Substitutions in a minibinder against an excisionase-family DNA-binding domain

Target, an excisionase-family DNA-binding domain from Lactobacillales: MYYTVQQTAENLEIELGYLMHLIQTKQVKTVEVDGEVLLNSAQFDFFLKQRERLLEEYQKYLDEPIPEDIDIKDED

Starting binder, 74 residues: QSEEIRKAIAEIEEQINNMFSDTLAIIAQILNEAEGEGDEEEAEERAQQIFDKMRKQFRRLLKELKKLKAKESQ

Predicted complex (target, then binder):
């Protein structure tokens, strides 16, 4: 899907100015269609899927007591 | 005191936000650079490794944030 710069910033939950910086430094891909800058959201699918999974893990983590000294640090 | 705790909380929250934004940019660049070169699976594996490093740091920051927020509520 192609979204505007503002829609992309909202979807990624990042500041508009930061996304504009990524565009200016060519860290993300854009296309121009009829004078409008658009971004293909597919380039963010991996990150967004992983972030969603992480936030779900975080919710479960908050609901349980945290073991302090068991060999859990290096396990997921 | 209370002001010091609030400042420490804000600093950790800023670190978390910056960590997500930085990781997003790195992963997007890696995957975009690999597009059309036939190495997309290797690039995705590298992106996963980068995300996993961020996840470990995220969990450490959350533990610290949870402790500070508990102190602030007292």
């Amino acid at each position: 899907m192609y979204y505007t710069v503002q829609q992309t910033a909202e979807n990624l939950e990042i500041e508009l100015g930061y996304l504009m910086h990524l565009i200016q430094t060519k860290q993300v891909k854009t296309v121009e269609v009829d004078g409008e800058v658009l971004l293909n959201s597919a380039q963010f699918d991996f990150f967004l899927k992983q972030r969603e999974r992480l936030l779900e893990e975080y919710q479960k983590y908050l609901d349980e007591p945290i073991p302090e000294d068991i060999d859990i640090k290096d396990e997921d | 005191q209370s002001e010091e705790i609030r400042k420490a909380i804000a600093e950790i929250e800023e670190q978390i936000n910056n960590m997500f934004s930085d990781t997003l940019a790195i992963i997007a660049q890696i995957l975009n650079e690999a597009e059309g070169e036939g190495d997309e699976e290797e690039a995705e594996e590298r992106a996963q490794q980068i995300f996993d490093k961020m996840r470990k740091q995220f969990r450490r920051l959350l533990k610290e944030l949870k402790k500070l927020k508990a102190k602030e509520s007292q």

The site on the target was largely helical. Its hydrophobic surface ran from L12, I14, Y18 and L22, across F44, F46 and F47, to L54, L55, Y58 and Y61. Polar target residues at the site included Q27, K29, Q43, Q50 and E57. The binder met this surface with two helices and the loop between them.

All structures and outcomes were computed predictions, and none was measured in an assay. Each candidate was made from the best design so far, called the reference, and compared with it. Below, residues belong to the binder unless identified as the target's.

1. T23A shortened a helix 1 threonine that rested against target F47. In this variant, the predicted interaction with the target was weakened. A23 only grazed F47 and, among other shifts, A28 lost target F44 and F51 lost target R51. Alanine was probably too small to fill the space beside the ring.

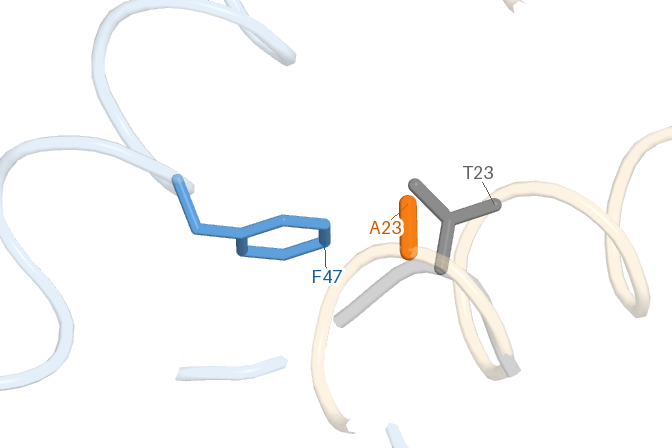
T23A beside target F47, with the old side chain in gray, the new one in orange and the target in blue. Each close-up shows one of several predicted models, with close polar atoms joined by dashes; the text counts only contacts that most of the models share.

2. Q29T replaced a helix 1 glutamine that lightly brushed target Q27. Following the substitution, the modelled complex showed essentially unchanged binding, and the reference was kept. T29 made the same marginal contact, so the glutamine probably contributed little in this design. L24 and A28 lost contact with target F44 at no evident cost.

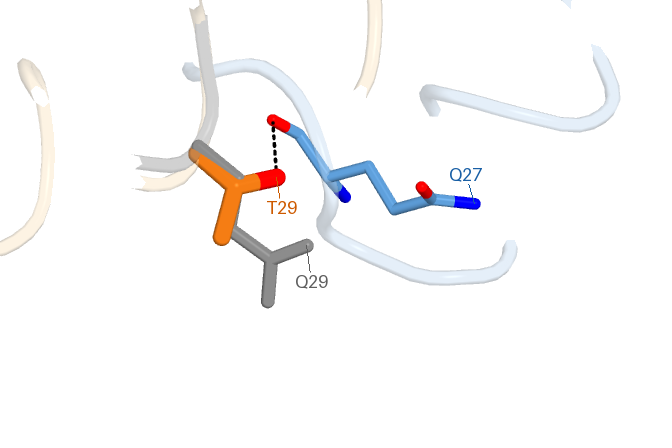
Q29T beside target Q27.

3. L31S and E35L altered a helix 1 leucine lying against target F46 and a loop glutamate that formed a salt bridge with target K29. Given both changes, the candidate was expected to fall far short of the reference in binding. It could not be placed reliably on the target. Loss of the hydrophobic contact, the charge pair or both may have been responsible.

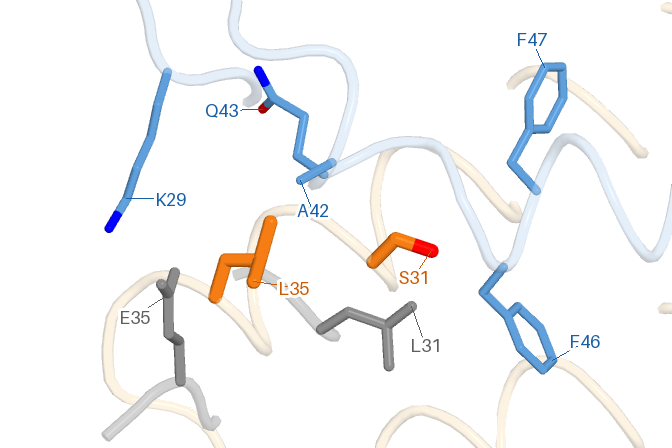
L31S and E35L with target K29, A42, Q43, F46 and F47.

4. Q48Y and F51L both lay in helix 2. Q48 had touched target F46 and hydrogen-bonded to target Q50, while F51 had contacted target F47, Q50, R51 and L54. Engineered into the reference, the pair greatly loosened predicted binding. Y48 kept F46 but lost the hydrogen bond, L51 reached only target F46 and Q50, and F20 lost target L54. The missing bond and the missing ring at position 51 were both plausible causes.

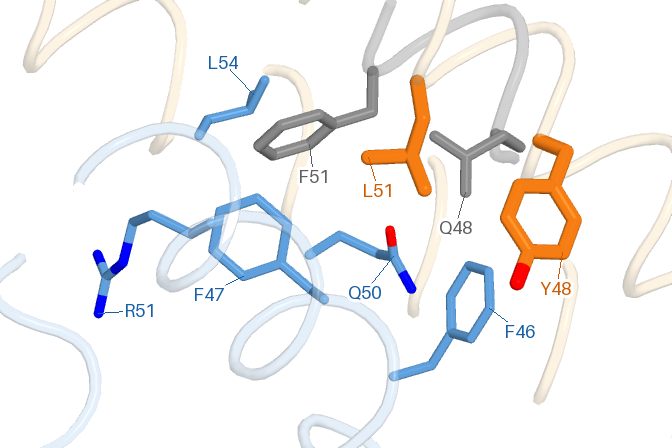
Q48Y and F51L with target F46, F47, Q50, R51 and L54.

5. D22V replaced a helix 1 aspartate in faint contact with target Y18. As a variant of the reference, it was predicted to be a stronger binder, and it became the new reference. V22 still only skimmed Y18, while Q29 settled against target Q27 and N32 lost a backbone hydrogen bond to target K29. These contacts did not clearly explain the gain, although removing a charge near a hydrophobic surface may have helped.

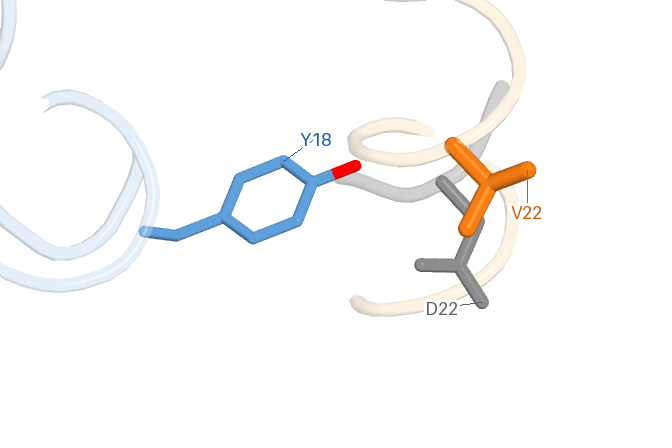
D22V beside target Y18.

6. F20Q removed a helix 1 ring that lay against target F47, R51, L54 and L55. With glutamine introduced, the computed affinity fell sharply. No dependable bound arrangement emerged, probably because a polar amide suited this mostly nonpolar patch poorly.

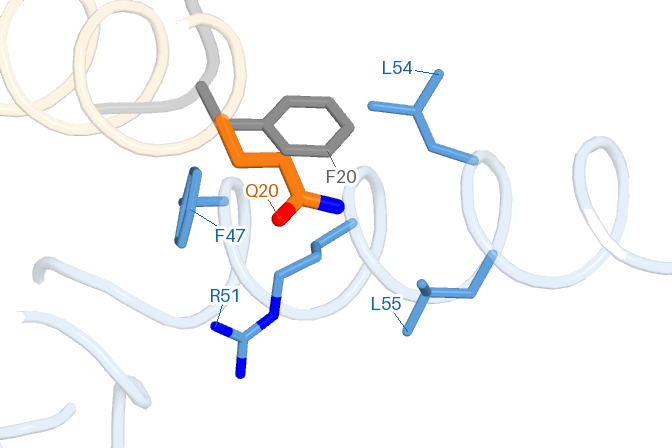
F20Q with target F47, R51, L54 and L55.

7. M54Y replaced a helix 2 methionine that just reached target L54. In this variant, the modelled interaction was severely weakened. Y54 made no stable contact with the target, and F51 lost target F47 and R51, although L24 gained target I14. The bulky, rigid ring may have disturbed the seating of nearby F51.

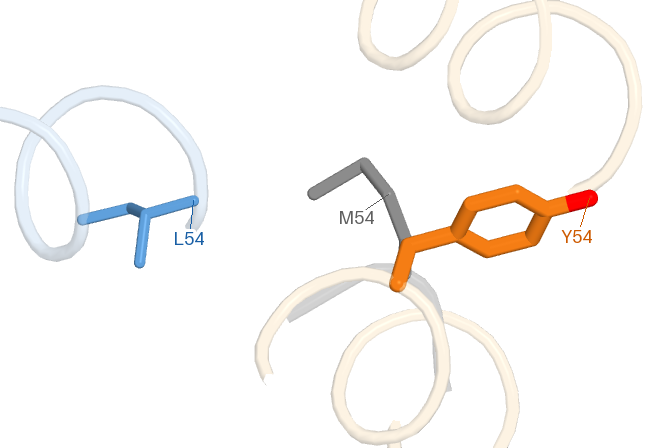
M54Y beside target L54.

8. F20I put a branched aliphatic residue in place of the ring contacting target F47, R51, L54 and L55. Following this change, the complex showed greatly impaired predicted binding. The binder's placement was uncertain. Together with F20Q, this suggested that hydrophobicity alone was insufficient and that the size or flat shape of phenylalanine mattered.

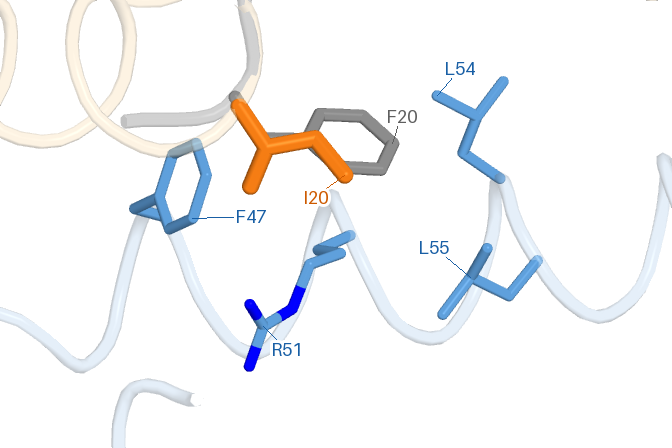
F20I laid onto the earlier design's pose, with target F47, R51, L54 and L55.

9. A28T and R55H changed a helix 1 alanine touching target F44 and a helix 2 arginine touching target L54. Given these substitutions, the candidate was expected to fall short of the reference in binding. Both contacts persisted, while T28 added target Q43 and L24 added target I14. The contacts thus did not explain the decline, which could not be assigned to either substitution.

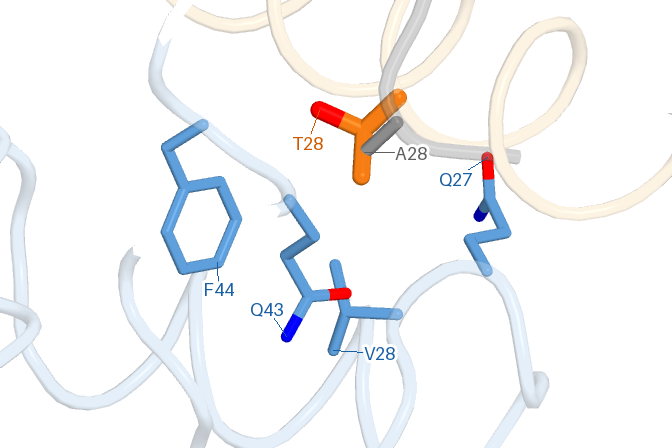
A28T with target Q27, V28, Q43 and F44.

10. E44M replaced a helix 2 glutamate at the edge of target F46. Engineered into the reference, it roughly preserved predicted binding and was not carried forward. M44 made fuller contact with F46, perhaps to little effect because I27, L31, A47 and Q48 already surrounded that ring.

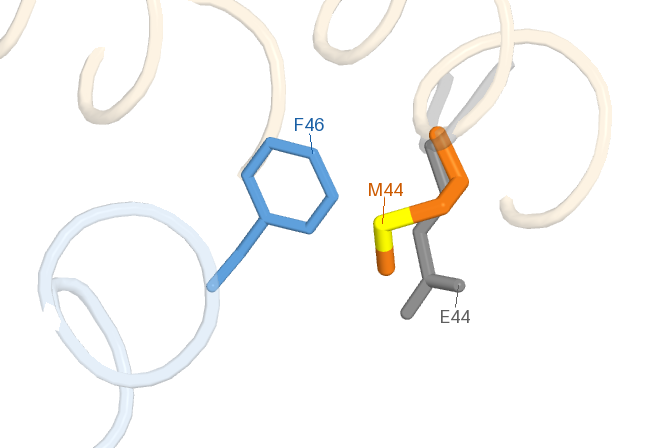
E44M beside target F46.

11. A28H and E35P altered the alanine against target F44 and the glutamate paired with target K29. This variant was predicted to be a much weaker binder than the reference. It yielded no trustworthy complex. Histidine may have crowded the interface, while proline removed the charge and may have distorted the loop, but their effects were not separated.

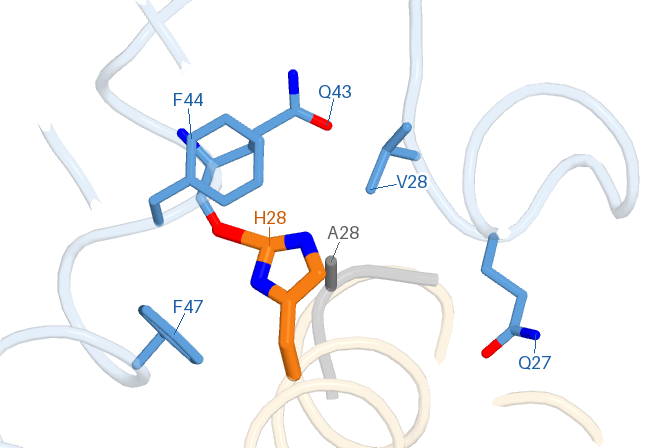
A28H with target Q27, V28, Q43, F44 and F47.

12. L24G removed a helix 1 side chain seated among target L12, F44 and F47. With glycine introduced, the predicted affinity dropped steeply. The binder had no well-defined position on the target. Glycine probably left a hydrophobic cavity and may also have destabilized the helix.

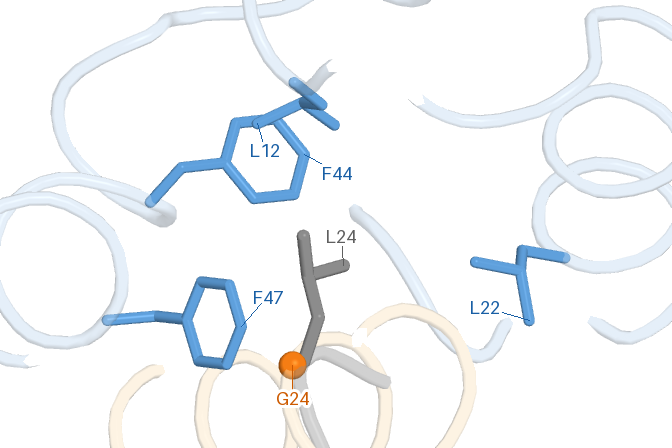
L24G laid onto the earlier design's pose, with target L12, L22, F44 and F47.

13. S21A and L62A changed one residue in each helix. S21 had touched target Y18 and made a backbone hydrogen bond to it, while binder L62 had contacted target Y58 and Y61. Following both substitutions, the modelled complex showed improved binding, and the candidate became the reference. A21 kept both interactions with Y18, and A62 kept only Y58. No contact was added to account for the gain. Alanine favors helices more than serine does, which may have helped, but neither change was tested alone.

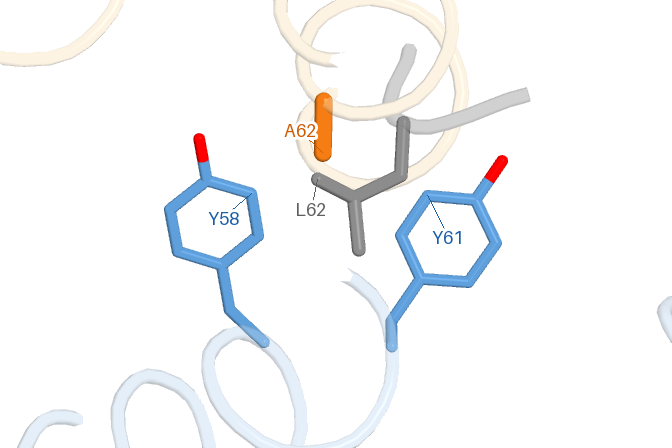
L62A with target Y58 and Y61.

14. N32E replaced a helix 1 asparagine that lay against target K29 and hydrogen-bonded to target Q43. Given this change, the candidate was expected to bind less well than the reference. E32 still touched K29 but formed no salt bridge with it, and Q29 lost target Q27. The bond to Q43 also disappeared, a likely cause of the decline.

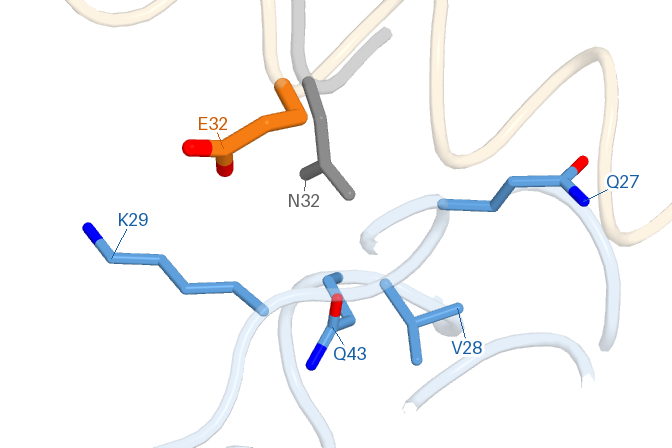
N32E with target Q27, V28, K29 and Q43.

15. A70I enlarged an alanine near the end of helix 2 that had no consistent contact with the target. Engineered into the reference, it left computed binding about the same and was not retained. I70 likewise found no partner, probably because it lay too far from the site.

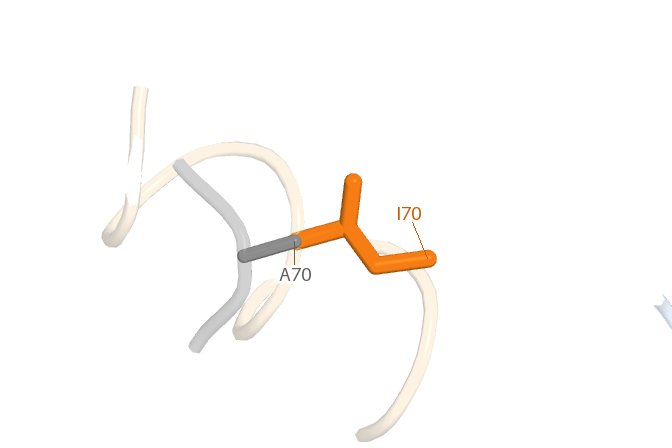
A70I, with no target residue close enough to be drawn.

16. N32H placed a ring where the asparagine had touched target K29 and bonded to target Q43. As a variant of the reference, it was a weaker predicted binder. H32 kept K29 but lost the hydrogen bond. A28 lost target F44 and L31 lost target F46, while A25 gained packing with target Y18 and E35 with target K29. Both replacements of N32 thus pointed to the Q43 bond as a likely contributor.

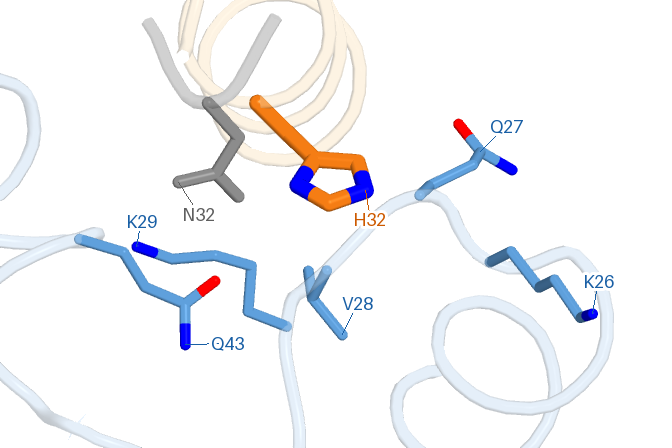
N32H with target K26, Q27, V28, K29 and Q43.

17. A25G removed a helix 1 methyl group that pressed against target L22. With glycine introduced, the predicted affinity rose, and the candidate became the reference. G25 only brushed target L22 and Q27, but Q29 gained a backbone-to-backbone hydrogen bond with Q27. A21 gained target I14 and lost its backbone bond to target Y18. Removing the methyl group may have let the helix settle closer to the target.

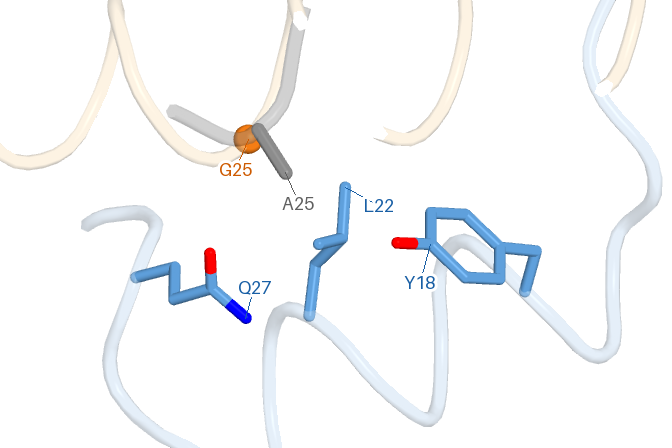
A25G with target Y18, L22 and Q27.

18. F51W and A70I enlarged the ring contacting target F47, Q50, R51 and L54 and an alanine that now grazed target I66. In this variant, the predicted interaction was approximately preserved, and the reference was kept. W51 retained the same partners, while I70 had no lasting contact. L24 gained target I14 and L22, whereas A21, T23 and A28 lost target I14, F47 and F44, respectively. The site appeared to accommodate the larger ring without net benefit.

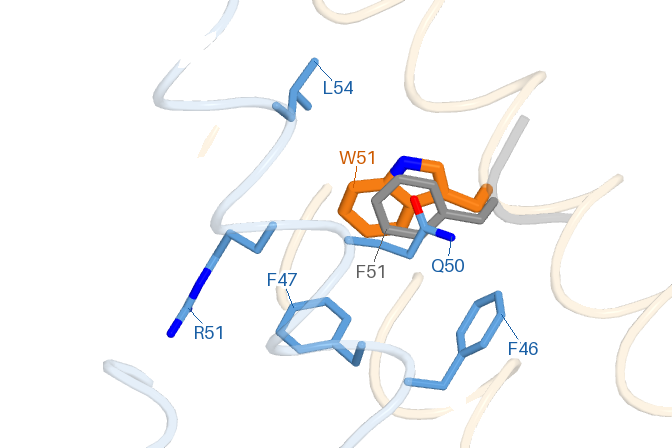
F51W with target F46, F47, Q50, R51 and L54.

The best design was candidate 17, which carried S21A, D22V, A25G and L62A. It was predicted to bind far better than the starting design, and its interface was modelled with confidence.

Final binder: QSEEIRKAIAEIEEQINNMFAVTLGIIAQILNEAEGEGDEEEAEERAQQIFDKMRKQFRRLAKELKKLKAKESQ

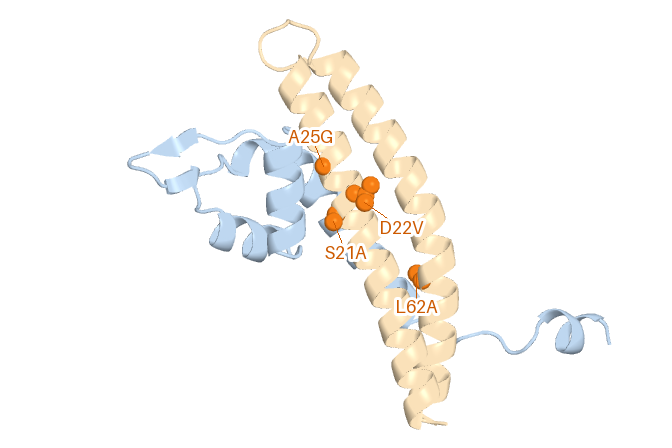
The final complex, with the target in pale blue, the binder in pale orange and the side chains that differ from the start as orange spheres.

Overall, the predictions favored a hydrophobic core over target F44, F46, F47 and L54. It consisted of phenylalanine at binder position 20, leucine at 24 and probably an aromatic ring at 51, supported by threonine rather than alanine at 23. At the rim, they favored asparagine at 32, bonded to target Q43. L31 against target F46, E35 paired with target K29 and Q48 bonded to target Q50 also appeared worth keeping, although each was changed only alongside another residue. Near target Y18 and L22, the predictions preferred valine to aspartate at 22 and glycine to alanine at 25. Alanines at 21 and 62 were favored as a pair.

The predictions argued against shrinking the core side chains or making them polar, against tyrosine at 54 and, less certainly, against larger residues at 28. Extra hydrophobic bulk at the peripheral positions 44 and 70 brought no predicted benefit.